Changes to a nanobody designed against a PrtN family protein

The target was a pyocin activator PrtN family protein from Xanthomonadaceae.

Target sequence: MCVAEPAASPLGPTPEALEDLLTRDLLRTYGPLIGQEELWRALGYSSLDAFRQAQLRGTVPVRVFAVENRRGKFALAQDVANWLAHQYRRSGGDRLFTFSSTQ

Starting nanobody, numbered sequentially along the chain: QVQLVESGGGLVQPGRSLRLSCAASGYGSNFLLAAWYRQAPGKQRELVASILLSGLTGYADSVKGRFTISRDNGKNTVYLQMNSLKPEDTAVYYCNVIVNGYWGQGTQVTVSS

All structures and binding outcomes here were computed, and none was measured in the lab.

The first design changed the nanobody's serine 50 to valine and tyrosine 59 to asparagine, both in CDR2. Ser50 had hydrogen-bonded to target Tyr88 and lain against Phe99, while Tyr59 only grazed target Phe97. The variant's affinity was estimated to be lower than that of the starting design, which was kept. Val50 contacted target Tyr88, Phe97 and Phe99 but had no hydroxyl for the hydrogen bond, and Asn59 made only faint contact. The missing bond may have mattered, though the two changes could not be separated.

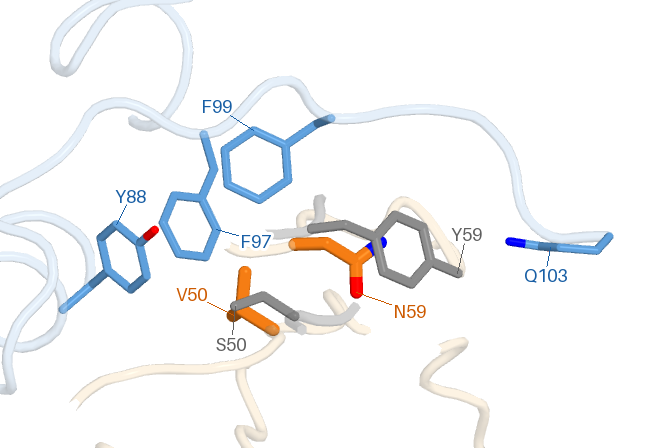
Serine 50 to valine and tyrosine 59 to asparagine near target Tyr88, Phe97 and Phe99, with old side chains gray, new ones orange and target residues blue. Here and below, any dashes link polar atoms that lie close in one sampled model; some don't hold up in repeat predictions, and the text doesn't count them.

The next design changed threonine 57 to tyrosine in CDR2. Thr57 had hydrogen-bonded to the backbone of target Ser100 through both its main chain and its side chain. The predicted interaction lost strength against the starting design. Tyr57 rested on target Ser100 and Gln103 without those bonds, suggesting that a bulky ring was a poor substitute for close pairing with the target's tail.

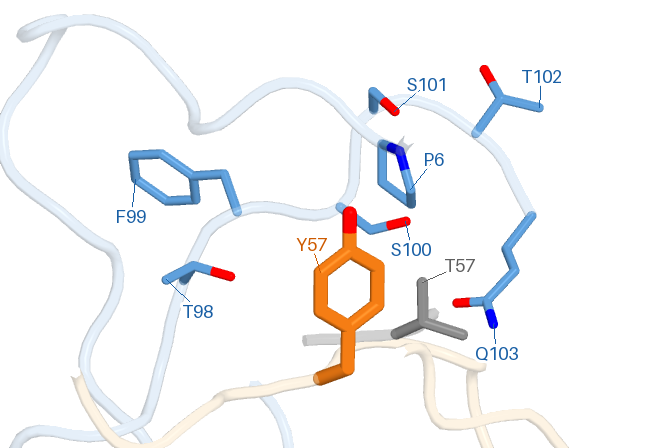
Threonine 57 to tyrosine, beside target residues Thr98 through Gln103.

In CDR1, leucine 33 was changed to isoleucine. Leu33 had sat against target Tyr88 and Phe99. This change was predicted to strengthen the interaction and was carried forward into the best design so far. Ile33 kept target Tyr88 and exchanged Phe99 for Leu22 and Leu84. The two side chains are equally large and similarly hydrophobic, so isoleucine's earlier branch probably fitted this nonpolar patch between helices better.

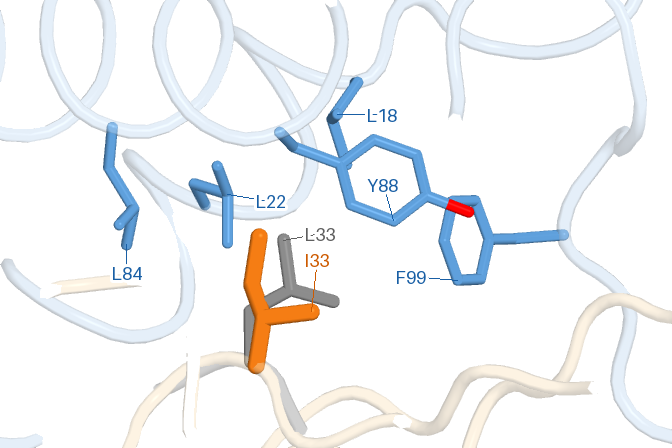
Leucine 33 to isoleucine, with target Leu22, Leu84, Tyr88 and Phe99.

Asparagine 30, a CDR1 residue with no consistent target contact, was then changed to glycine. Computed affinity was essentially neither gained nor lost, and Asn30 stayed. Gly30 made no lasting contact either, so the amide seemed to contribute little in this design.

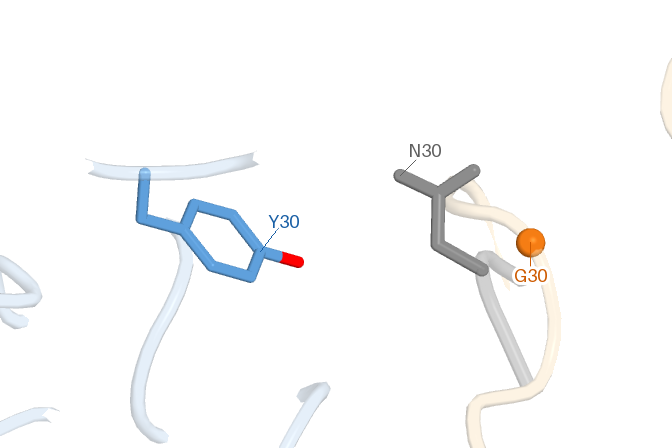
Asparagine 30 to glycine, with target Tyr30.

Another design changed leucine 56 to isoleucine in CDR2, where the leucine had lain against target Leu21, Phe99 and Ser100. Its affinity was estimated to be lower than that of the best design so far, and it was set aside. Ile56 touched the same residues. Nearby, nanobody Ser54 gained a hydrogen bond to target Asp25 while Leu53 lost contact with it. The altered branching may have nudged the loop, but the contacts gave no clear explanation.

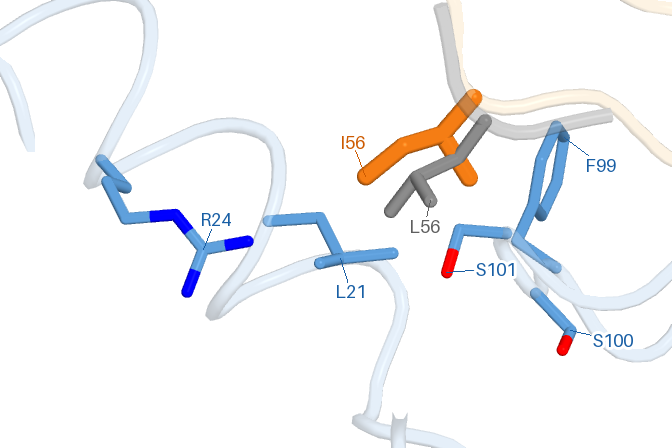
Leucine 56 to isoleucine, with target Leu21, Phe99 and Ser100.

Leucine 56 to isoleucine was next paired with leucine 32 to alanine in CDR1. Leu32 had pressed against target Leu26 and Leu84, and Leu56 against target Leu21, Phe99 and Ser100. The modelled interaction kept roughly the strength of the best design so far, which was not replaced. Ala32 only brushed target Leu22, Leu26 and Leu84, and Ile56 kept the leucine's partners. Since Ile56 alone had fared worse, the smaller residue at 32 probably offset its cost.

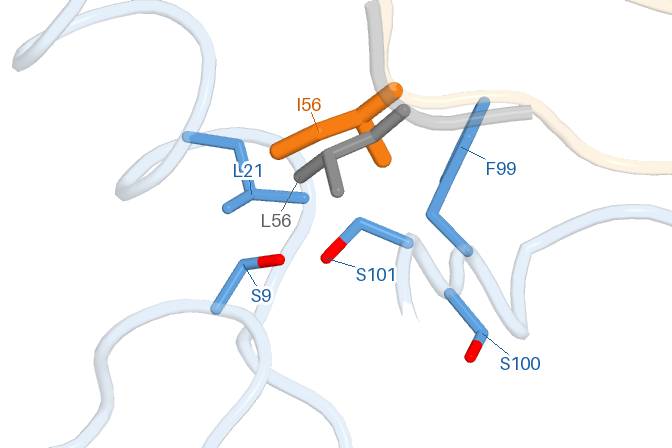
Leucine 56 to isoleucine in the paired design, with target Leu21, Phe99 and Ser100.

Leucine 52 in CDR2, which had nestled among target Leu18, Leu21 and Phe99, was changed to phenylalanine. This was predicted to weaken the interaction greatly, and Leu52 stayed. Phe52 kept target Leu18 but met Leu22 and Tyr88 in place of its other partners. The nanobody's Leu47, Ser50 and Leu53 lost contact with target Tyr88, Phe99 and Asp25, respectively. The rigid ring was probably too large for the pocket and disturbed the packing around it.

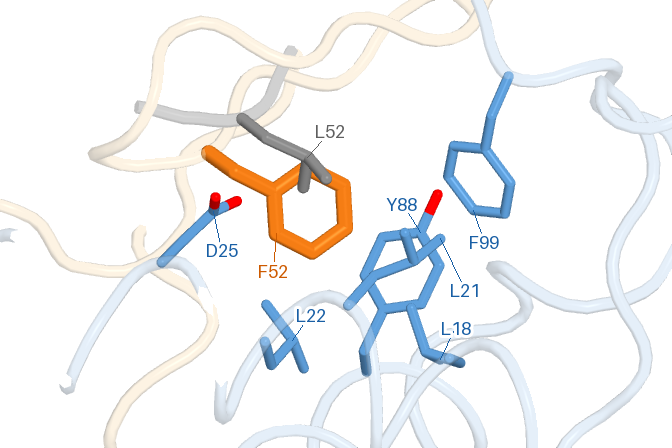
Phenylalanine in place of leucine 52, among target Leu18, Leu21, Leu22, Tyr88 and Phe99.

In CDR3, valine 99 was changed to tyrosine. Val99 had contacted target Leu43, Gly44 and Trp83. Little predicted affinity was gained or lost, and the change was not kept. Tyr99 lay instead along target Leu84, Gln87, Tyr88 and Ser91, while nanobody Tyr37 lost a hydrogen bond to the target's Ser91 backbone. The ring apparently traded one set of contacts for another of similar worth.

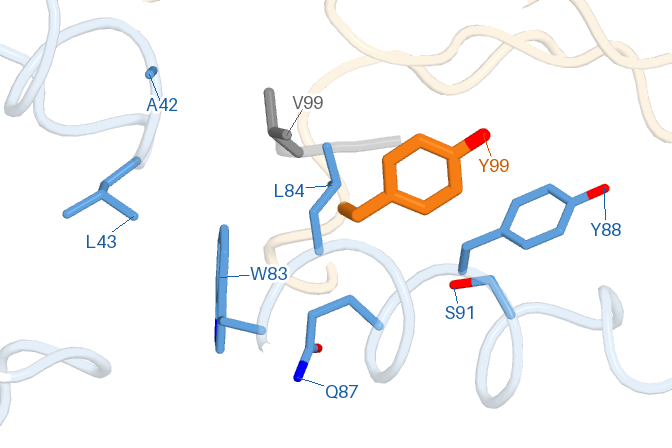
Valine 99 to tyrosine, with target Leu43, Trp83, Leu84, Gln87, Tyr88 and Ser91.

The following design changed glycine 28 to asparagine in CDR1, where the glycine had only skimmed target Arg41. Its affinity was estimated to be close to that of the best design so far, so Gly28 remained. Asn28 came no closer to a firm contact, as would suit a position on the rim of the interface.

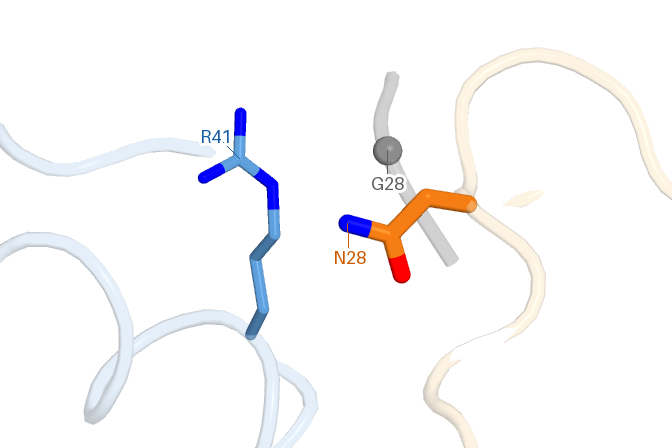
Glycine 28 to asparagine, near target Arg41.

Leucine 32 to alanine was then combined with valine 99 to glycine. Leu32 had rested on target Leu26 and Leu84, and Val99 on target Leu43, Gly44 and Trp83. The predicted interaction gained strength, and both changes joined Ile33 in the best design so far. The small residues touched their surroundings only lightly, and nanobody Tyr37 lost its bond to the target's Ser91 backbone. However, the backbone of nanobody Gly26 now hydrogen-bonded to target Arg41, and nanobody Asn30 reached target Thr29. Less bulk may have let CDR1 settle closer, although neither change was tested alone.

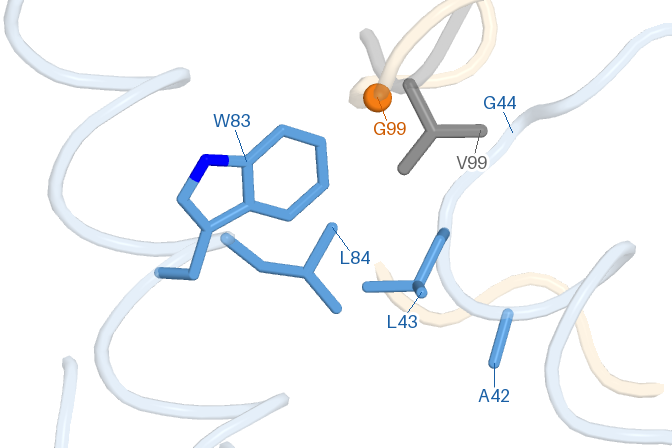
Valine 99 to glycine, with target Leu43, Gly44, Trp83 and Leu84.

Next, glycine 26 was changed to glutamate in CDR1. Its backbone had formed the hydrogen bond to target Arg41. The change was computed to weaken the interaction and was dropped. Despite its opposite charge, Glu26 made only glancing contact with the arginine, and the backbone bond disappeared. Nanobody Tyr37 and Leu47 also lost their hydrogen bond to target Ser91 and contact with target Gly92, respectively. Glycine's flexibility may have been what allowed the loop to reach Arg41.

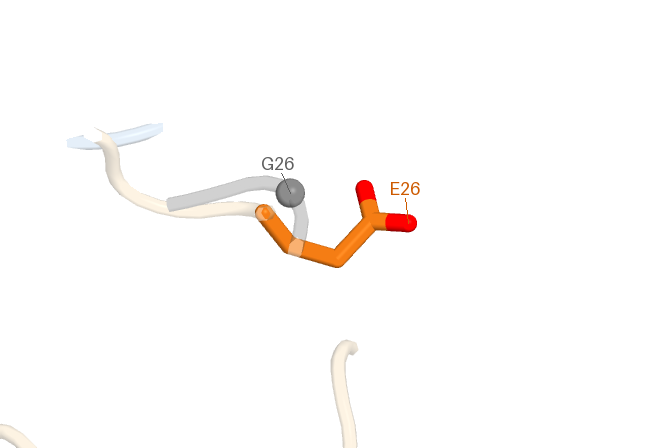
Glycine 26 to glutamate, with no target residue close enough to be drawn.

Asparagine 100 in CDR3, in faint contact with target Gly44, was changed to aspartate. Predicted affinity was lost as a result, and Asn100 stayed. Asp100 had the same faint contact, so the contacts did not explain the decline. A negative charge with no partner near the target's backbone was one possible cause.

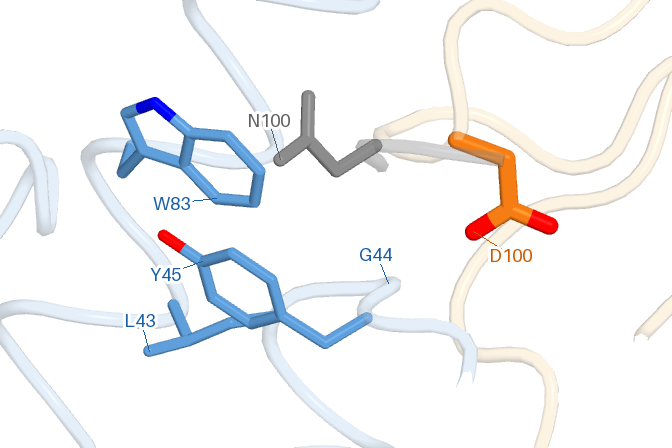
Asparagine 100 to aspartate, near target Leu43, Gly44, Tyr45 and Trp83.

In CDR2, tyrosine 59 was changed to leucine. Tyr59 had only brushed target Leu96 and Phe97. The variant's affinity was estimated to be higher, and it became the best design so far. Leu59 lay against Gln103, the target's last residue. Nanobody Thr57 and framework Thr68 now touched Gln103 too, and the backbone of framework Ile69 hydrogen-bonded to it. Leucine seemed to leave room for the end of the tail while still giving it a surface to rest on.

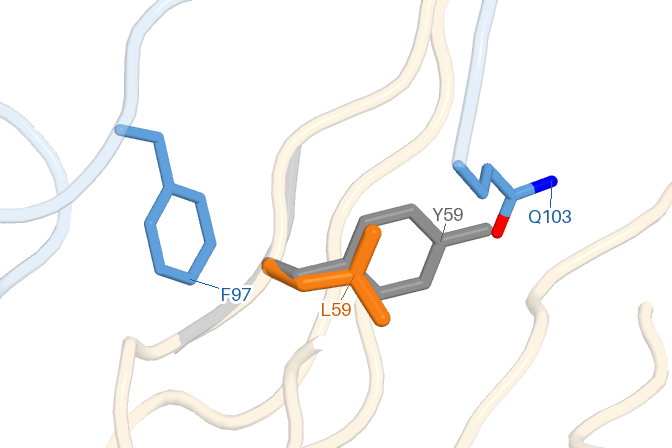
Tyrosine 59 to leucine, with target Phe97 and Gln103.

A further design changed serine 50 to isoleucine and leucine 53 to lysine, both in CDR2. Ser50 had hydrogen-bonded to target Tyr88 beside Phe97 and Phe99, and Leu53 had leaned on target Asp25. The modelled interaction lost a great deal of strength, and neither change was kept. The complex could not be placed reliably, so no new contacts could be read, including any salt bridge from Lys53. Isoleucine could have crowded the aromatic rings and lacked the hydroxyl, but either change might have been responsible.

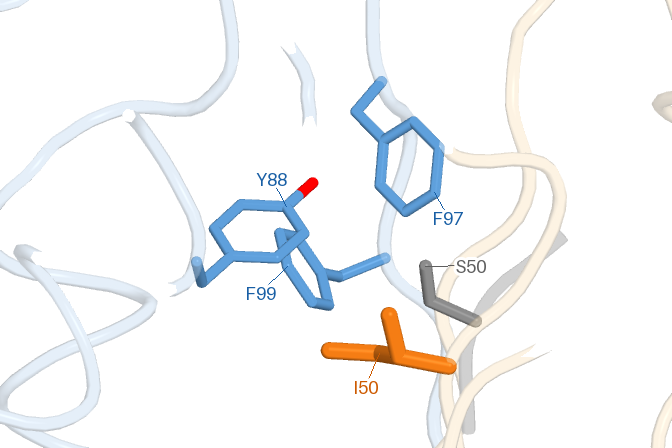
Serine 50 to isoleucine, with target Tyr88, Phe97 and Phe99.

Alanine 32 to phenylalanine was tried together with leucine 59 to asparagine. Ala32 had grazed target Leu22, Leu26 and Leu84, and Leu59 had supported target Gln103. The pair was predicted to weaken the interaction and was set aside. Phe32 spread across target Asp25, Leu26, Thr29, Tyr30 and Leu84. Asn59 only skimmed target Phe97, nanobody Ile69 lost its bond to target Gln103, and nanobody Val2 left target Ser46. Release of the tail or crowding at 32 could each have contributed, and the ring's broad contact did not rescue the design.

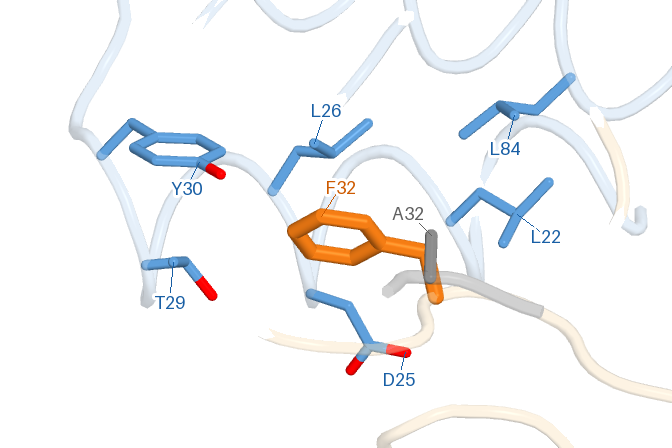
Alanine 32 to phenylalanine, with target Asp25, Leu26, Thr29, Tyr30 and Leu84.

Serine 50 to alanine was combined with glycine 58 to proline, also in CDR2. Ser50 had its hydrogen bond to target Tyr88, and Gly58 had lightly touched target Phe97, Thr98 and Phe99. Much of the computed affinity was lost, and the best design so far stood. The nanobody shifted on the target, leaving Pro58 against target Leu96 and Ala50 in faint contact with target Tyr88 and Leu96. Nanobody Tyr37 came away from target Ser91. The missing hydroxyl, proline's constraint on the backbone, or both might have displaced it.

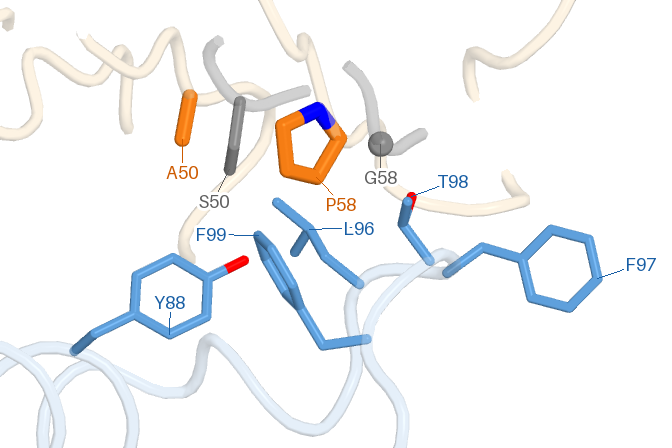
Serine 50 to alanine and glycine 58 to proline, with target Tyr88 and Leu96 through Phe99.

Isoleucine 33 in CDR1, by then resting mainly on target Tyr88, was changed to valine. The variant's affinity was estimated to be far lower than that of the best design so far, and Ile33 stayed. Val33 touched target Leu22 as well as Tyr88, so the contacts did not account for so large a drop. With one carbon fewer, valine may have filled the space less snugly.

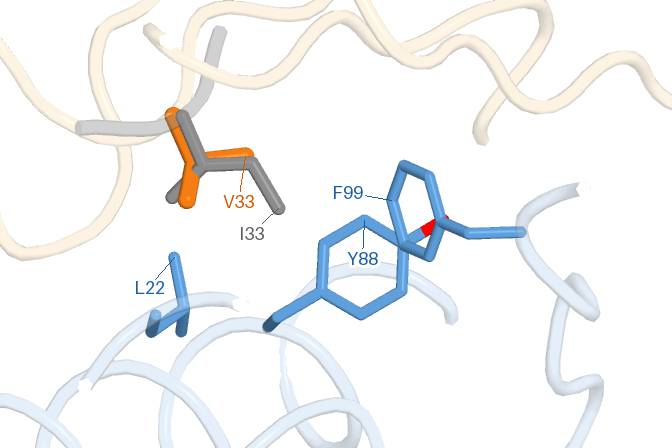
Isoleucine 33 to valine, with target Leu22, Tyr88 and Phe99.

Another design changed leucine 59 back to tyrosine and asparagine 100 to glycine. Leu59 had lain against target Gln103, and Asn100 had grazed target Gly44. The predicted interaction lost strength, and neither change was carried forward. Gly100 remained marginal. Tyr59 touched target Gln103, but nanobody Thr57, Thr68 and Ile69 all lost hold of it. This agreed with the earlier comparison of tyrosine and leucine, though a contribution from Gly100 could not be excluded.

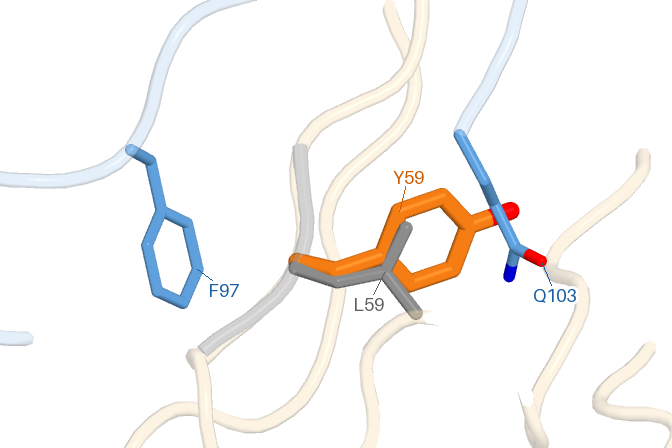
Leucine 59 to tyrosine, with target Phe97 and Gln103.

Leucine 59, resting on target Gln103, was also changed to serine. This was computed to weaken the interaction, and Leu59 was retained. Ser59 made no consistent target contact, and nanobody Thr57, Thr68 and Ile69 again lost target Gln103. Room alone therefore seemed insufficient, and the tail probably needed a medium-sized nonpolar side chain to lie against.

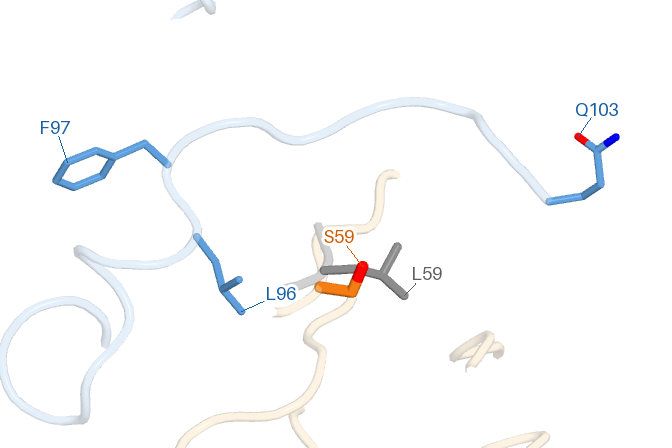
Leucine 59 to serine, with target Leu96, Phe97 and Gln103.

The best design overall carried leucine 32 to alanine, leucine 33 to isoleucine, tyrosine 59 to leucine and valine 99 to glycine. It was predicted to bind far better than the starting nanobody, with a confidently modelled interface.

Final sequence: QVQLVESGGGLVQPGRSLRLSCAASGYGSNFAIAAWYRQAPGKQRELVASILLSGLTGLADSVKGRFTISRDNGKNTVYLQMNSLKPEDTAVYYCNVIGNGYWGQGTQVTVSS

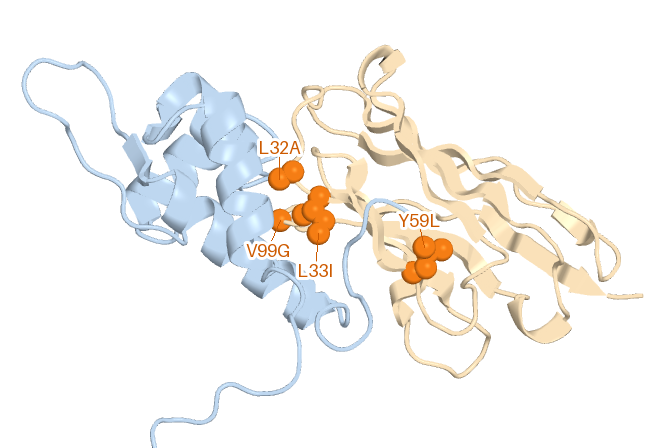
The whole final complex, with the target pale blue, the nanobody pale orange and side chains that differ from the start as orange spheres.

The predictions favored a closely fitted aliphatic core against this target. Nanobody Ile33, Leu47 and Ile98 surrounded target Tyr88, while Leu52 and Leu56 covered target Leu21. Exact shape counted, with isoleucine preferred at 33 and leucine at 52 and 56. Small residues at 32 and 99 were favored as a pair.

Around that core, the predictions favored keeping the hydrogen bonds from nanobody Ser50 to target Tyr88, Tyr37 to target Ser91 and the Ser54 backbone to target Asp25. Every design that replaced Ser50 fared worse, though each carried a second change. The target's tail was best held by nanobody Thr57 pairing with Ser100 and by Leu59 supporting Gln103. The predictions argued against rings at 52 and 57, valine at 33, tyrosine or serine at 59, and acidic residues at 26 and 100.